# Shaping an antibody Fv against a helix-turn-helix regulator

The target is a helix-turn-helix transcriptional regulator from Cyanophyceae.

Target sequence: MPMRNRINELIQTLGVSAYRFAEQTGITKNTVYLLKNNPSQFPSSEVFDRIISVYKVTPNDIVEWYPEGGDQGATDR

Starting Fv, with the heavy chain (HC) and light chain (LC) each numbered sequentially: VH: QVQLVESGGGLVKPGGSLRLSCAASGFTFSSYDMSWVRQAPGKGLEWVGRIENKADNSTTDYAAPVKGRFTFSRDDSKNTLYLQMSSLKTEDTALYYCTTDSHTPDNGYIYFEYWGQGTLVTVSS VL: DIQMTQSPSSLSASVGDRVTITCRASQSISKDLNWYQQKPGKAPKFLIYAANKLAGGVPSRFRGSGSGTDFTLTISSLQPEDFATYYCQQDYIGPETFGQGTKVEIK

Computed backbone of the complex, before any changes:
């Protein structure tokens, strides 16, 4: 019954690089890459606040309830 | 053995253009973010910009001094990174390195892991 | 932009000496600090990431330390191949910025 973050999908939808996303939100590059590469990692409340404040998205754009596995957003990094 | 080889440097007048290339081998080029870093003669290192890997849509970021004048591109089928420079200024005179933007997968520390030997661009009237 | 200031700009040392180079950031960068070595006429070589983690193949005489704004690179017993210029670089927030370099010369 996993919750997963949608940071990788969000960055791609916004059309920015992970580096630009970090710069614009003030979230560290370390945290952005951790979340981007680890969908099972849940963002802190501060991460939500920074993203929503800058891009005017909703919490549903940042996380999702994912009732079964099989979706794979992994990259070759 | 990882290898990066830059080429295309030369002498150009202010306002001119040049295209630099970086030929890569010994790693899966399409999986790496790549940066250009420059070094003015007798000076330190300055990051110029970055192009993300293929899976991240090769999205580009530029340092403020070069934004709007430099354009990065990559040809993953040829393992080659390109830097198109235009509207060149004397302050763009430097040795230009291509480098890989490596990062740790679990905690996202980022570093310039592999470097080419550089190609010299001289902008002089 | 985050300014990185190195001290000293240059130093002279003998083989076997302990050498210490400092790097100060204009704001806290946590542990997001890398070190590079550059020999004359050569490309920079990656030495240390995350303030204190050695890159593969780097001799154990190299040691990084620090967090926040103040960082140190120490070479415990200088070898002939260590005469070079050393750069710190932050990867906390873009744009990536480098210190001005510290040249380590033979005495």
């Amino acid at each position: 019954m996993p919750m997963r973050n949608r940071i990788n999908e969000l960055i791609q939808t916004l059309g920015v690089s992970a580096y630009r996303f970090a710069e614009q939100t003030g979230i560290t590059k370390n945290t952005v890459y951790l979340l981007k590469n680890n969908p099972s990692q849940f963002p802190s409340s501060e991460v939500f606040d920074r993203i929503i404040s800058v891009y005017k998205v909703t919490p549903n754009d940042i996380v999702e309830w994912y009732p079964e596995g099989g979706d794979q957003g992994a990259t070759d990094r | 053995q990882v290898q990066l080889v830059e080429s295309g440097g030369g002498l150009v007048k202010p306002g001119g253009s040049l295209r630099l290339s970086c030929a890569a081998s010994g790693f899966t080029f399409s999986s790496y973010d790549m940066s250009w870093v420059r070094q003015a003669p007798g000076k330190g290192l300055e990051w110029v910009g970055r192009i993300e890997n293929k899976a991240d849509n090769s999205t580009t970021d530029y340092a403020a001094p070069v934004k709007g004048r430099f354009t990065f591109s990559r040809d993953d089928s040829k393992n080659t990174l390109y830097l198109q420079m235009s509207s060149l200024k004397t302050e763009d005179t430097a040795l230009y390195y291509c480098t890989t933007d490596s990062h740790t997968p679990d905690n996202g520390y980022i570093y310039f892991e592999y470097w080419g030997q550089g190609t010299l661009v001289t902008v002089s009237s | 932009d985050i300014q990185m200031t190195q001290s000293p700009s240059s130093l002279s040392a003998s083989v076997g000496d302990r050498v210490t180079i400092t790097c100060r950031a204009s704001q806290s960068i946590s542990k997001d600090l890398n070190w590079y070595q550059q020999k004359p006429g050569k490309a920079p070589k990656f030495l240390i990431y995350a303030a204190n983690k050695l890159a593969g193949g780097v001799p154990s005489r190299f040691r990084g330390s620090g967090s926040g704004t103040d960082f140190t690179l120490t070479i415990s017993s200088l070898q002939p191949e260590d005469f070079a210029t050393y750069y710190c670089q932050q990867d906390y927030i873009g744009p990536e910025t480098f210190g001005q370099g510290t040249k380590v010369e033979i005495k």

Every structure and binding outcome here is a computed prediction, with no laboratory measurement behind it.

## The HC loops and neighbouring CDR-L3

What happens when HC Asn57→Phe in CDR-H2 is paired with HC Asp101→Lys in CDR-H3?

Result: The pair is predicted to impair binding. Neither original residue has a steady contact with the target, yet the mutant cannot be placed reliably. The added ring or the reversed charge may disturb the loops indirectly. The starting design remains the running best.

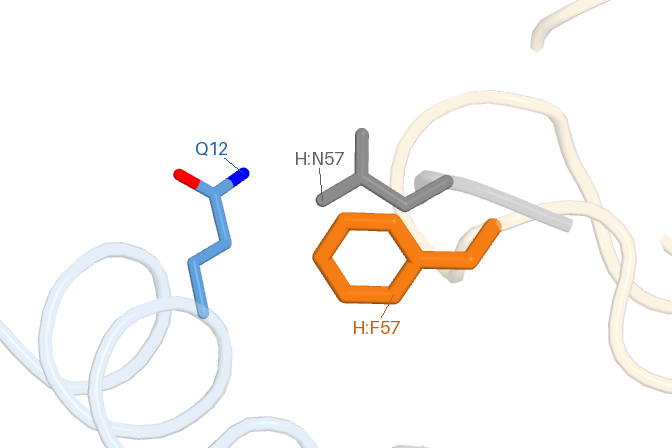
HC Asn57→Phe with target Gln12, showing the old side chain in gray, the new one in orange and the target in blue. Throughout, dashed lines are the polar contacts of just the one model drawn; a bond that most other predictions lack is treated as absent in the text.

How does the Fv respond to HC Asp56→Leu, HC Tyr109→Leu and LC Tyr92→Asn?

Result: These mutations are expected to hurt, and are dropped. Beforehand, HC Asp56 in CDR-H2 forms a salt bridge with target Lys36, HC Tyr109 in CDR-H3 rests against target Asn30, and LC Tyr92 in CDR-L3 lies on target Thr28. The mutant's position is uncertain. Leucine cannot make that salt bridge, but the loss of either ring could also matter.

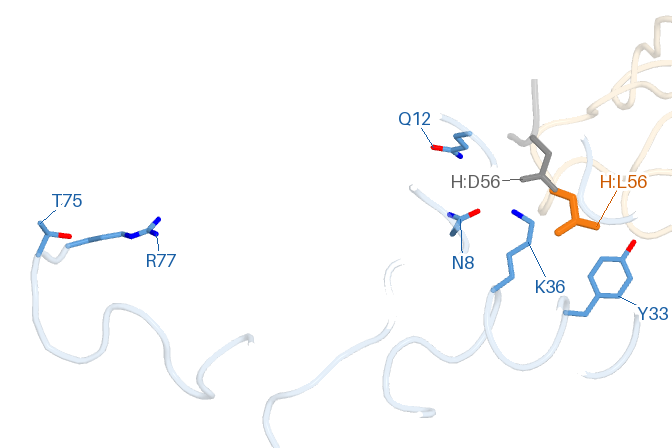
HC Asp56→Leu with target residues including Asn8, Gln12, Tyr33 and Lys36.

What about HC Asp106→Pro in CDR-H3 together with LC Tyr92→Glu?

Result: Predicted binding is about the same, so the running best stands. HC Asp106 only grazes target Leu34 and Asn38, while LC Tyr92 leans on target Thr28. Neither replacement holds a steady contact, which suggests that the starting design depends little on these side chains.

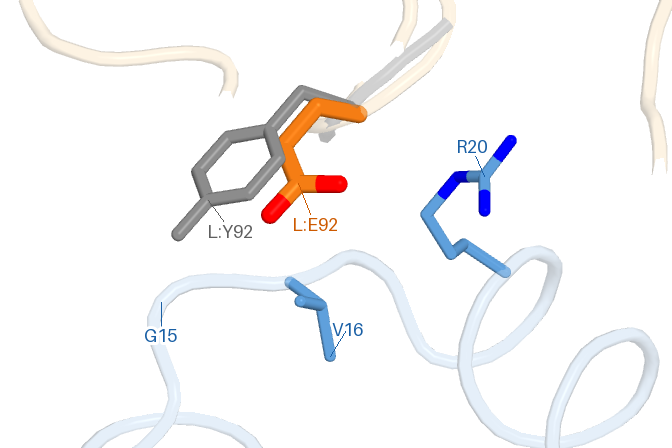
LC Tyr92→Glu, with the old binder laid onto the new pose, and target Gly15, Val16 and Arg20.

What follows from HC Arg50→Val in CDR-H2, combined with HC His103→Val and HC Pro105→Tyr in CDR-H3?

Result: The combination is predicted to boost binding and becomes the running best. HC Val50 keeps the arginine's contact with target Tyr19 while removing a positive charge near target Lys29, which plausibly relieves repulsion. HC Val103 sits against target Tyr33, as the histidine does. Where HC Pro105 merely brushes target Asn37 and Asn38, the tyrosine packs against the former and has a backbone hydrogen bond with the latter. This mutant alone cannot assign the credit.

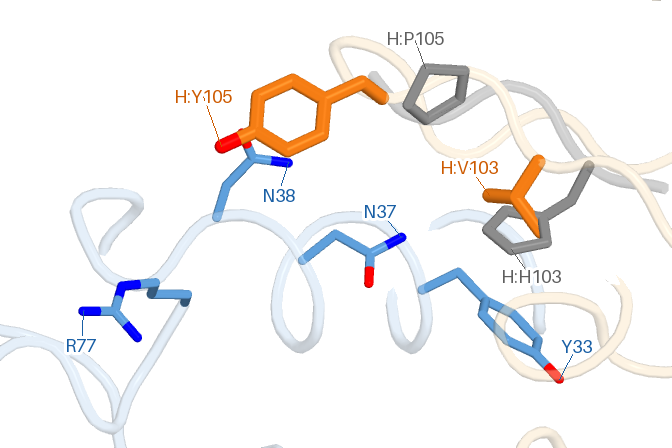
HC Pro105→Tyr and HC His103→Val with target Tyr33, Asn37, Asn38 and Arg77.

With those mutations in place, what do HC Asp56→Lys and HC Tyr105→Gln do?

Result: By the model, this mutant is far less likely to bind, and it is set aside. In the running best, HC Asp56 hydrogen-bonds to target Gln12 and pairs with target Lys36, while HC Tyr105 engages target Asn37 and Asn38. No dependable complex emerges after the change. Putting one lysine beside another is a likely cause, although the glutamine may contribute.

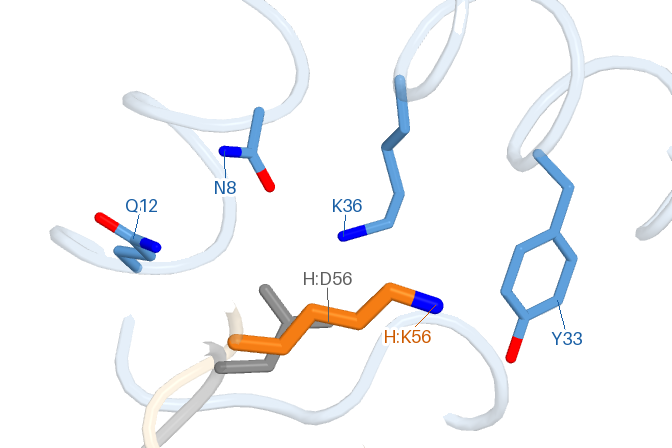
HC Asp56→Lys with target Asn8, Gln12, Tyr33 and Lys36.

## Around target Asn30 and Ser17

Each of HC Gly108→Ala in CDR-H3 and LC Asp91→Glu in CDR-L3 adds a carbon. What is their joint effect?

Result: They are predicted to diminish binding and are not kept. HC Ala108 retains the glycine's backbone hydrogen bond to target Asn30, and LC Glu91 retains the aspartate's salt bridge with target Lys29. HC Asp33 even gains a hydrogen bond to target Tyr33, so the contacts do not explain the decline.

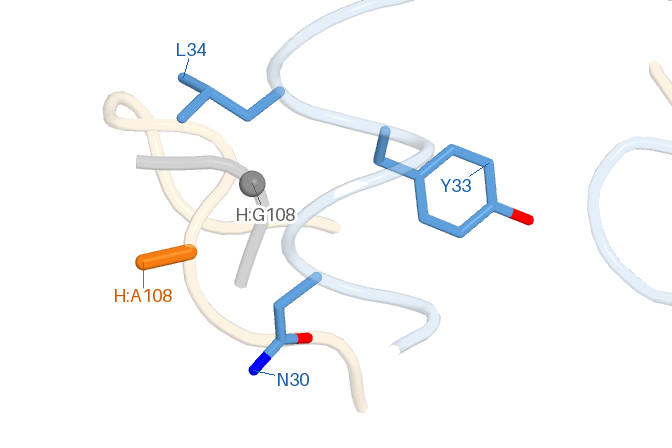
HC Gly108→Ala with target Asn30, Tyr33 and Leu34.

How does HC Thr59→His in CDR-H2 fare?

Result: It is expected to hurt, so the threonine stays. Both side chains lie against target Val16 and Ser17. The compact threonine may fit this surface better than an imidazole ring, but the contacts themselves offer no explanation.

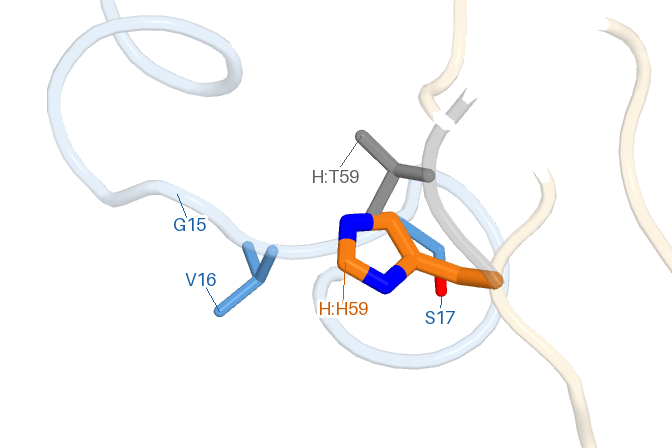
HC Thr59→His with target Gly15, Val16 and Ser17.

Suppose HC Glu52→Phe in CDR-H2 comes with HC Tyr109→Glu. What then?

Result: The pair is predicted to impair binding severely and is discarded. HC Glu52 normally rests on target Ser17 and hydrogen-bonds to the backbone of target Ala18, whereas HC Tyr109 now hardly reaches target Asn30. The mutant has no well-defined placement. Phenylalanine cannot accept that hydrogen bond, which makes it a reasonable suspect, though the new charge in CDR-H3 cannot be excluded.

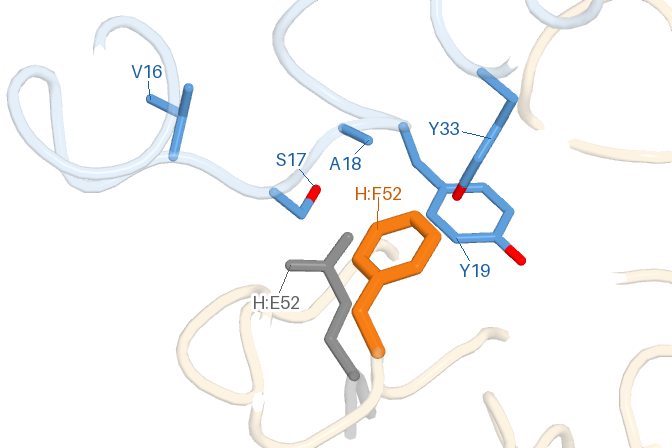
HC Glu52→Phe, with the mutant laid onto the earlier design's pose, and target Val16, Ser17, Ala18, Tyr19 and Tyr33.

## Along the target helix from Lys29 to Asn37

What does HC Val103→Gly do on its own?

Result: This mutation is expected to hurt greatly, and the valine is retained. HC Val103 packs against target Tyr33, and with glycine there the complex can no longer be modelled with confidence. Glycine offers the ring no side chain and also makes a loop more flexible, so both packing and CDR-H3 shape may suffer.

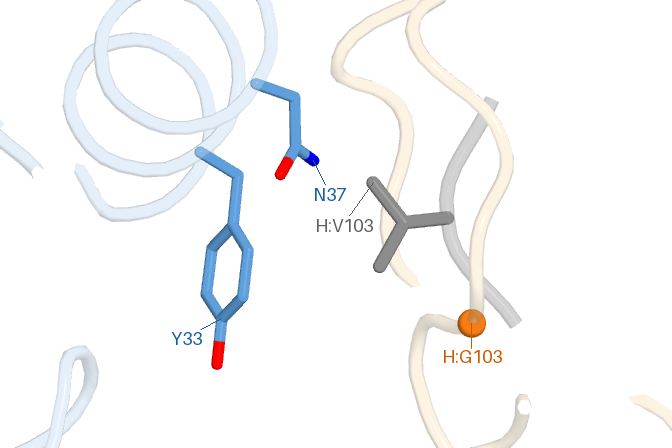
HC Val103→Gly with target Tyr33 and Asn37.

How do HC Tyr105→Gln and HC Gly108→Pro work out together?

Result: The model rates this mutant less likely to bind, leaving the running best unchanged. HC Gln105 preserves the tyrosine's contacts with target Asn37 and Asn38. HC Pro108 touches target Leu34 but gives up the glycine's backbone hydrogen bond to target Asn30. The backbone bond from HC Asn107 to that asparagine disappears too, as does the salt bridge between LC Asp91 and target Lys29. Proline has no backbone NH and restricts loop geometry, which could account for these losses.

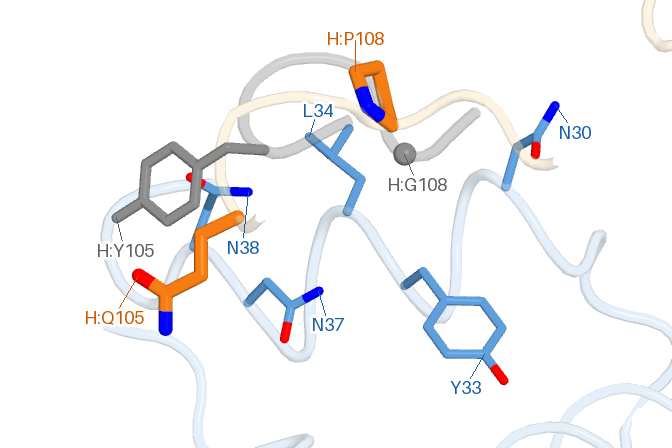
HC Tyr105→Gln and HC Gly108→Pro with target Asn30, Tyr33, Leu34, Asn37 and Asn38.

What comes of HC Asp33→Glu in CDR-H1, HC Ala55→Met in CDR-H2 and LC Asp32→Tyr in CDR-L1?

Result: Together they are predicted to diminish binding sharply, and none is carried forward. In the running best, HC Asp33 skims target Tyr19 and Tyr33, the HC Ala55 backbone hydrogen-bonds to target Gln12, and LC Asp32 just reaches target Asn30. Every replacement is larger, so crowding is possible, but the mutant's pose is too uncertain to show it.

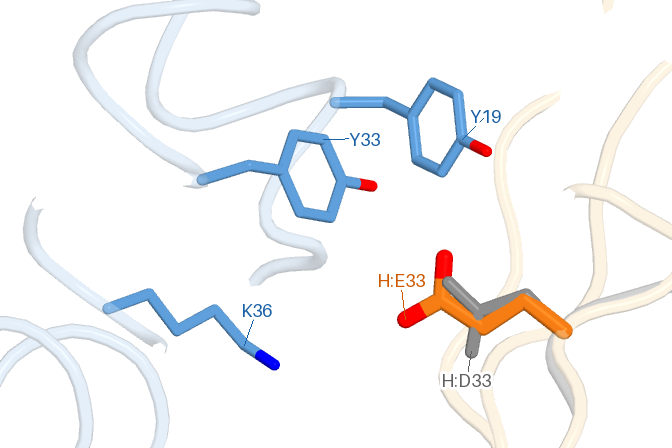
HC Asp33→Glu, with the mutant laid onto the earlier design's pose, and target Tyr19, Tyr33 and Lys36.

What if HC Gly108→Pro is made alone?

Result: It is predicted to impair binding, so the glycine stays. The glycine's backbone bonds to target Asn30, while this mutant yields no trustworthy arrangement to compare. Proline is therefore unfavorable even without HC Gln105. The earlier mutant carrying alanine here keeps the bond and still falls behind, so glycine's small size or backbone freedom may matter as well.

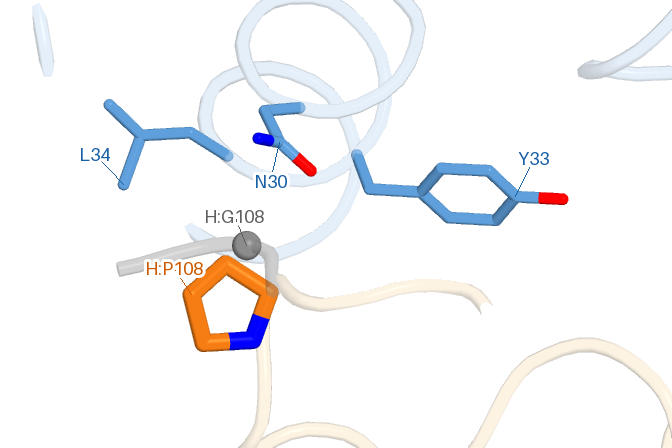
HC Gly108→Pro with target Asn30, Tyr33 and Leu34.

Where do HC Asp56→Gln and HC Tyr109→Leu take the design?

Result: Binding becomes far less likely, by the model, and the pair is rejected. HC Asp56 links to target Gln12 and Lys36, while HC Tyr109 has only a glancing contact with target Asn30. The mutant settles into no clear pose. Glutamine can hydrogen-bond but cannot form a salt bridge. A need for negative charge would fit the leucine, lysine and glutamine mutants at HC position 56, although each carries other mutations.

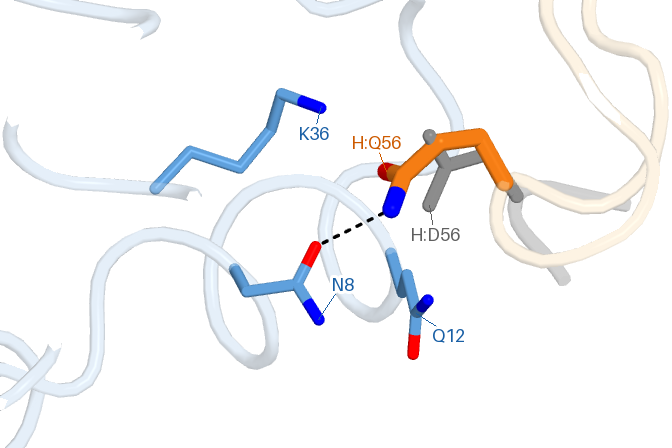
HC Asp56→Gln with target Asn8, Gln12 and Lys36.

What is the effect of HC Val103→Ser with LC Tyr92→Arg?

Result: These mutations are expected to hurt and are left behind. HC Ser103 still meets target Tyr33, and LC Arg92 keeps both the packing against target Thr28 and a backbone-to-backbone hydrogen bond with target Lys29. The losses lie elsewhere: the backbone bonds from HC Tyr105 to target Asn38 and from HC Asn107 to target Asn30, and the salt bridge from LC Asp91 to target Lys29. Either mutation may be shifting its neighbours.

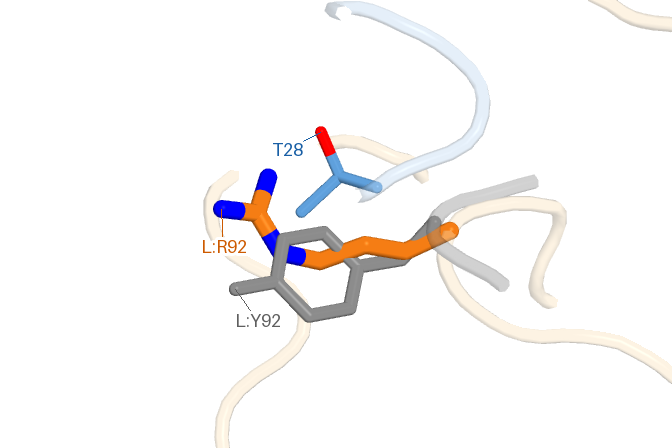
LC Tyr92→Arg with target Thr28.

What happens when HC Val103→His and HC Tyr105→Pro restore the starting CDR-H3?

Result: The reversal is predicted to improve binding and gives a new running best. HC His103 keeps the packing against target Tyr33 and adds a hydrogen bond to target Asn37, which valine's side chain cannot make. HC Pro105 loses the tyrosine's packing against that asparagine but holds the backbone bond to target Asn38. The salt bridge between LC Asp91 and target Lys29 is lost.

Only HC Arg50→Val now separates this design from the start. That isolates it as favorable, and suggests that it carries the earlier triple mutant despite the accompanying CDR-H3 pair.

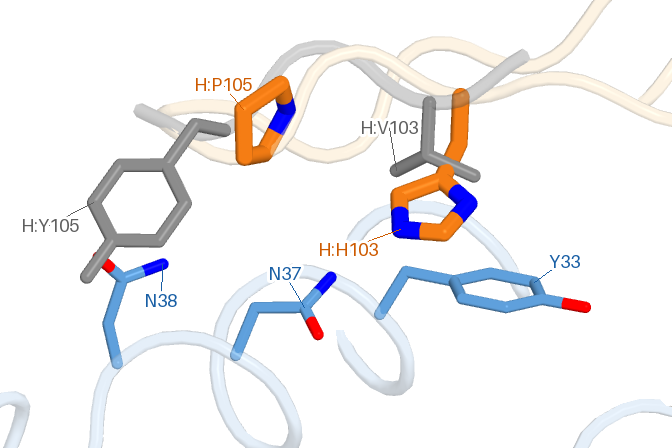
HC Tyr105→Pro and HC Val103→His with target Tyr33, Asn37 and Asn38.

## CDR-L3 and the edge of CDR-H3

How does this running best respond to LC Asp91→Trp?

Result: The mutation is expected to help, and it joins HC Val50 in the running best. LC Asp91 by now makes only faint contact with target Lys29. The tryptophan packs against target Asn30, and LC Gly94 gains a backbone hydrogen bond to target Lys29. A broad indole ring probably makes better use of this space than a loosely engaged charge.

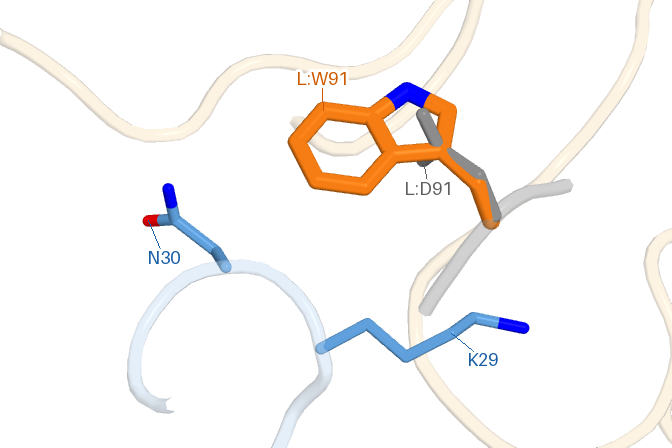
LC Asp91→Trp with target Lys29 and Asn30.

What does lengthening an acidic side chain through HC Asp106→Glu do?

Result: Predicted binding is essentially unchanged, and the aspartate stays. Either residue only brushes target Leu34 and Asn38, so the extra reach appears to find no new partner.

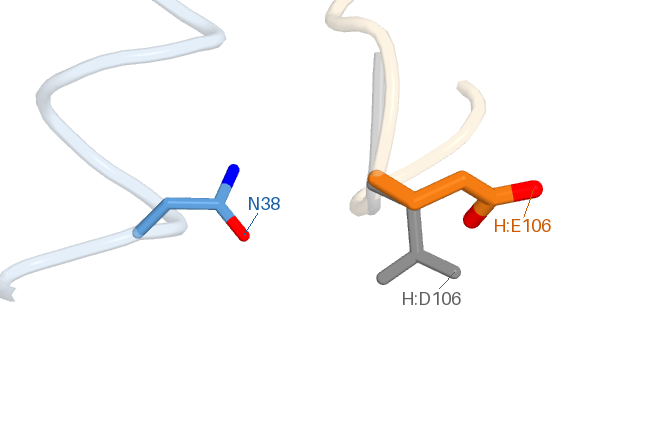
HC Asp106→Glu with target Asn38.

How about HC Asp106→Thr alongside LC Ile93→Thr in CDR-L3?

Result: The mutant is about as likely to bind, by the model, and is not adopted. HC Thr106 skims target Leu34 and Asn38 just as the aspartate does. LC Thr93 trades the isoleucine's packing against target Thr28 for light contact with target Thr28 and Lys29, apparently at little cost.

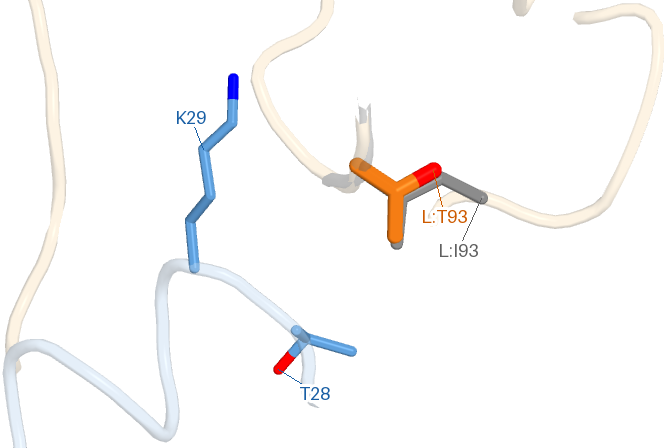
LC Ile93→Thr with target Thr28 and Lys29.

## The whole interface

The best design overall carries HC Arg50→Val and LC Asp91→Trp. It is predicted to bind far better than the starting Fv, and its interface is modelled with confidence.

Final sequence: VH: QVQLVESGGGLVKPGGSLRLSCAASGFTFSSYDMSWVRQAPGKGLEWVGVIENKADNSTTDYAAPVKGRFTFSRDDSKNTLYLQMSSLKTEDTALYYCTTDSHTPDNGYIYFEYWGQGTLVTVSS VL: DIQMTQSPSSLSASVGDRVTITCRASQSISKDLNWYQQKPGKAPKFLIYAANKLAGGVPSRFRGSGSGTDFTLTISSLQPEDFATYYCQQWYIGPETFGQGTKVEIK

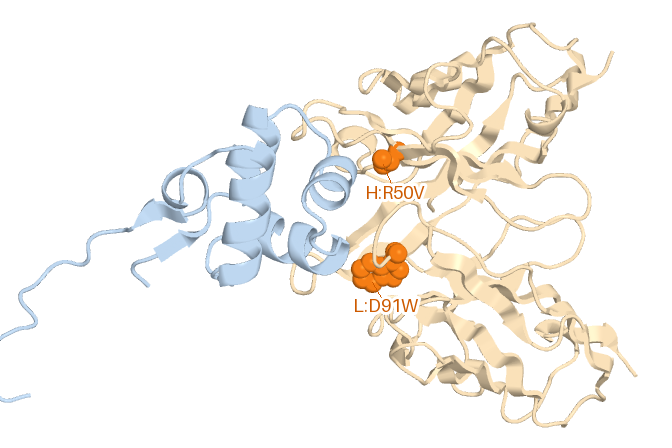
The final complex, with the target in pale blue, the binder in pale orange and the side chains that differ from the start as orange spheres.

Around target Lys29 and Asn30, the predictions favor neutral packing residues: a small hydrophobic side chain in place of arginine at HC position 50, and a large aromatic one at LC position 91. Along the same helix, they favor the starting CDR-H3. HC His103 both packs against target Tyr33 and hydrogen-bonds to target Asn37, the backbones of HC Asn107 and Gly108 hold target Asn30, and hydrophobic HC Ile110 lies against target Lys29 and Tyr33.

Elsewhere, the modelled interface uses acidic side chains with definite partners. HC Glu52 meets the backbone of target Ala18, HC Asp56 meets target Gln12 and Lys36, and framework HC Asp61, which is never varied, meets target Ser17 and Arg20. HC position 106 and LC position 93 appear tolerant.

The predictions argue most directly against arginine at HC position 50, histidine at HC position 59, glycine at HC position 103 and proline at HC position 108. With less certainty, because the mutations come in groups, they also discourage removing the acids at HC positions 52 and 56.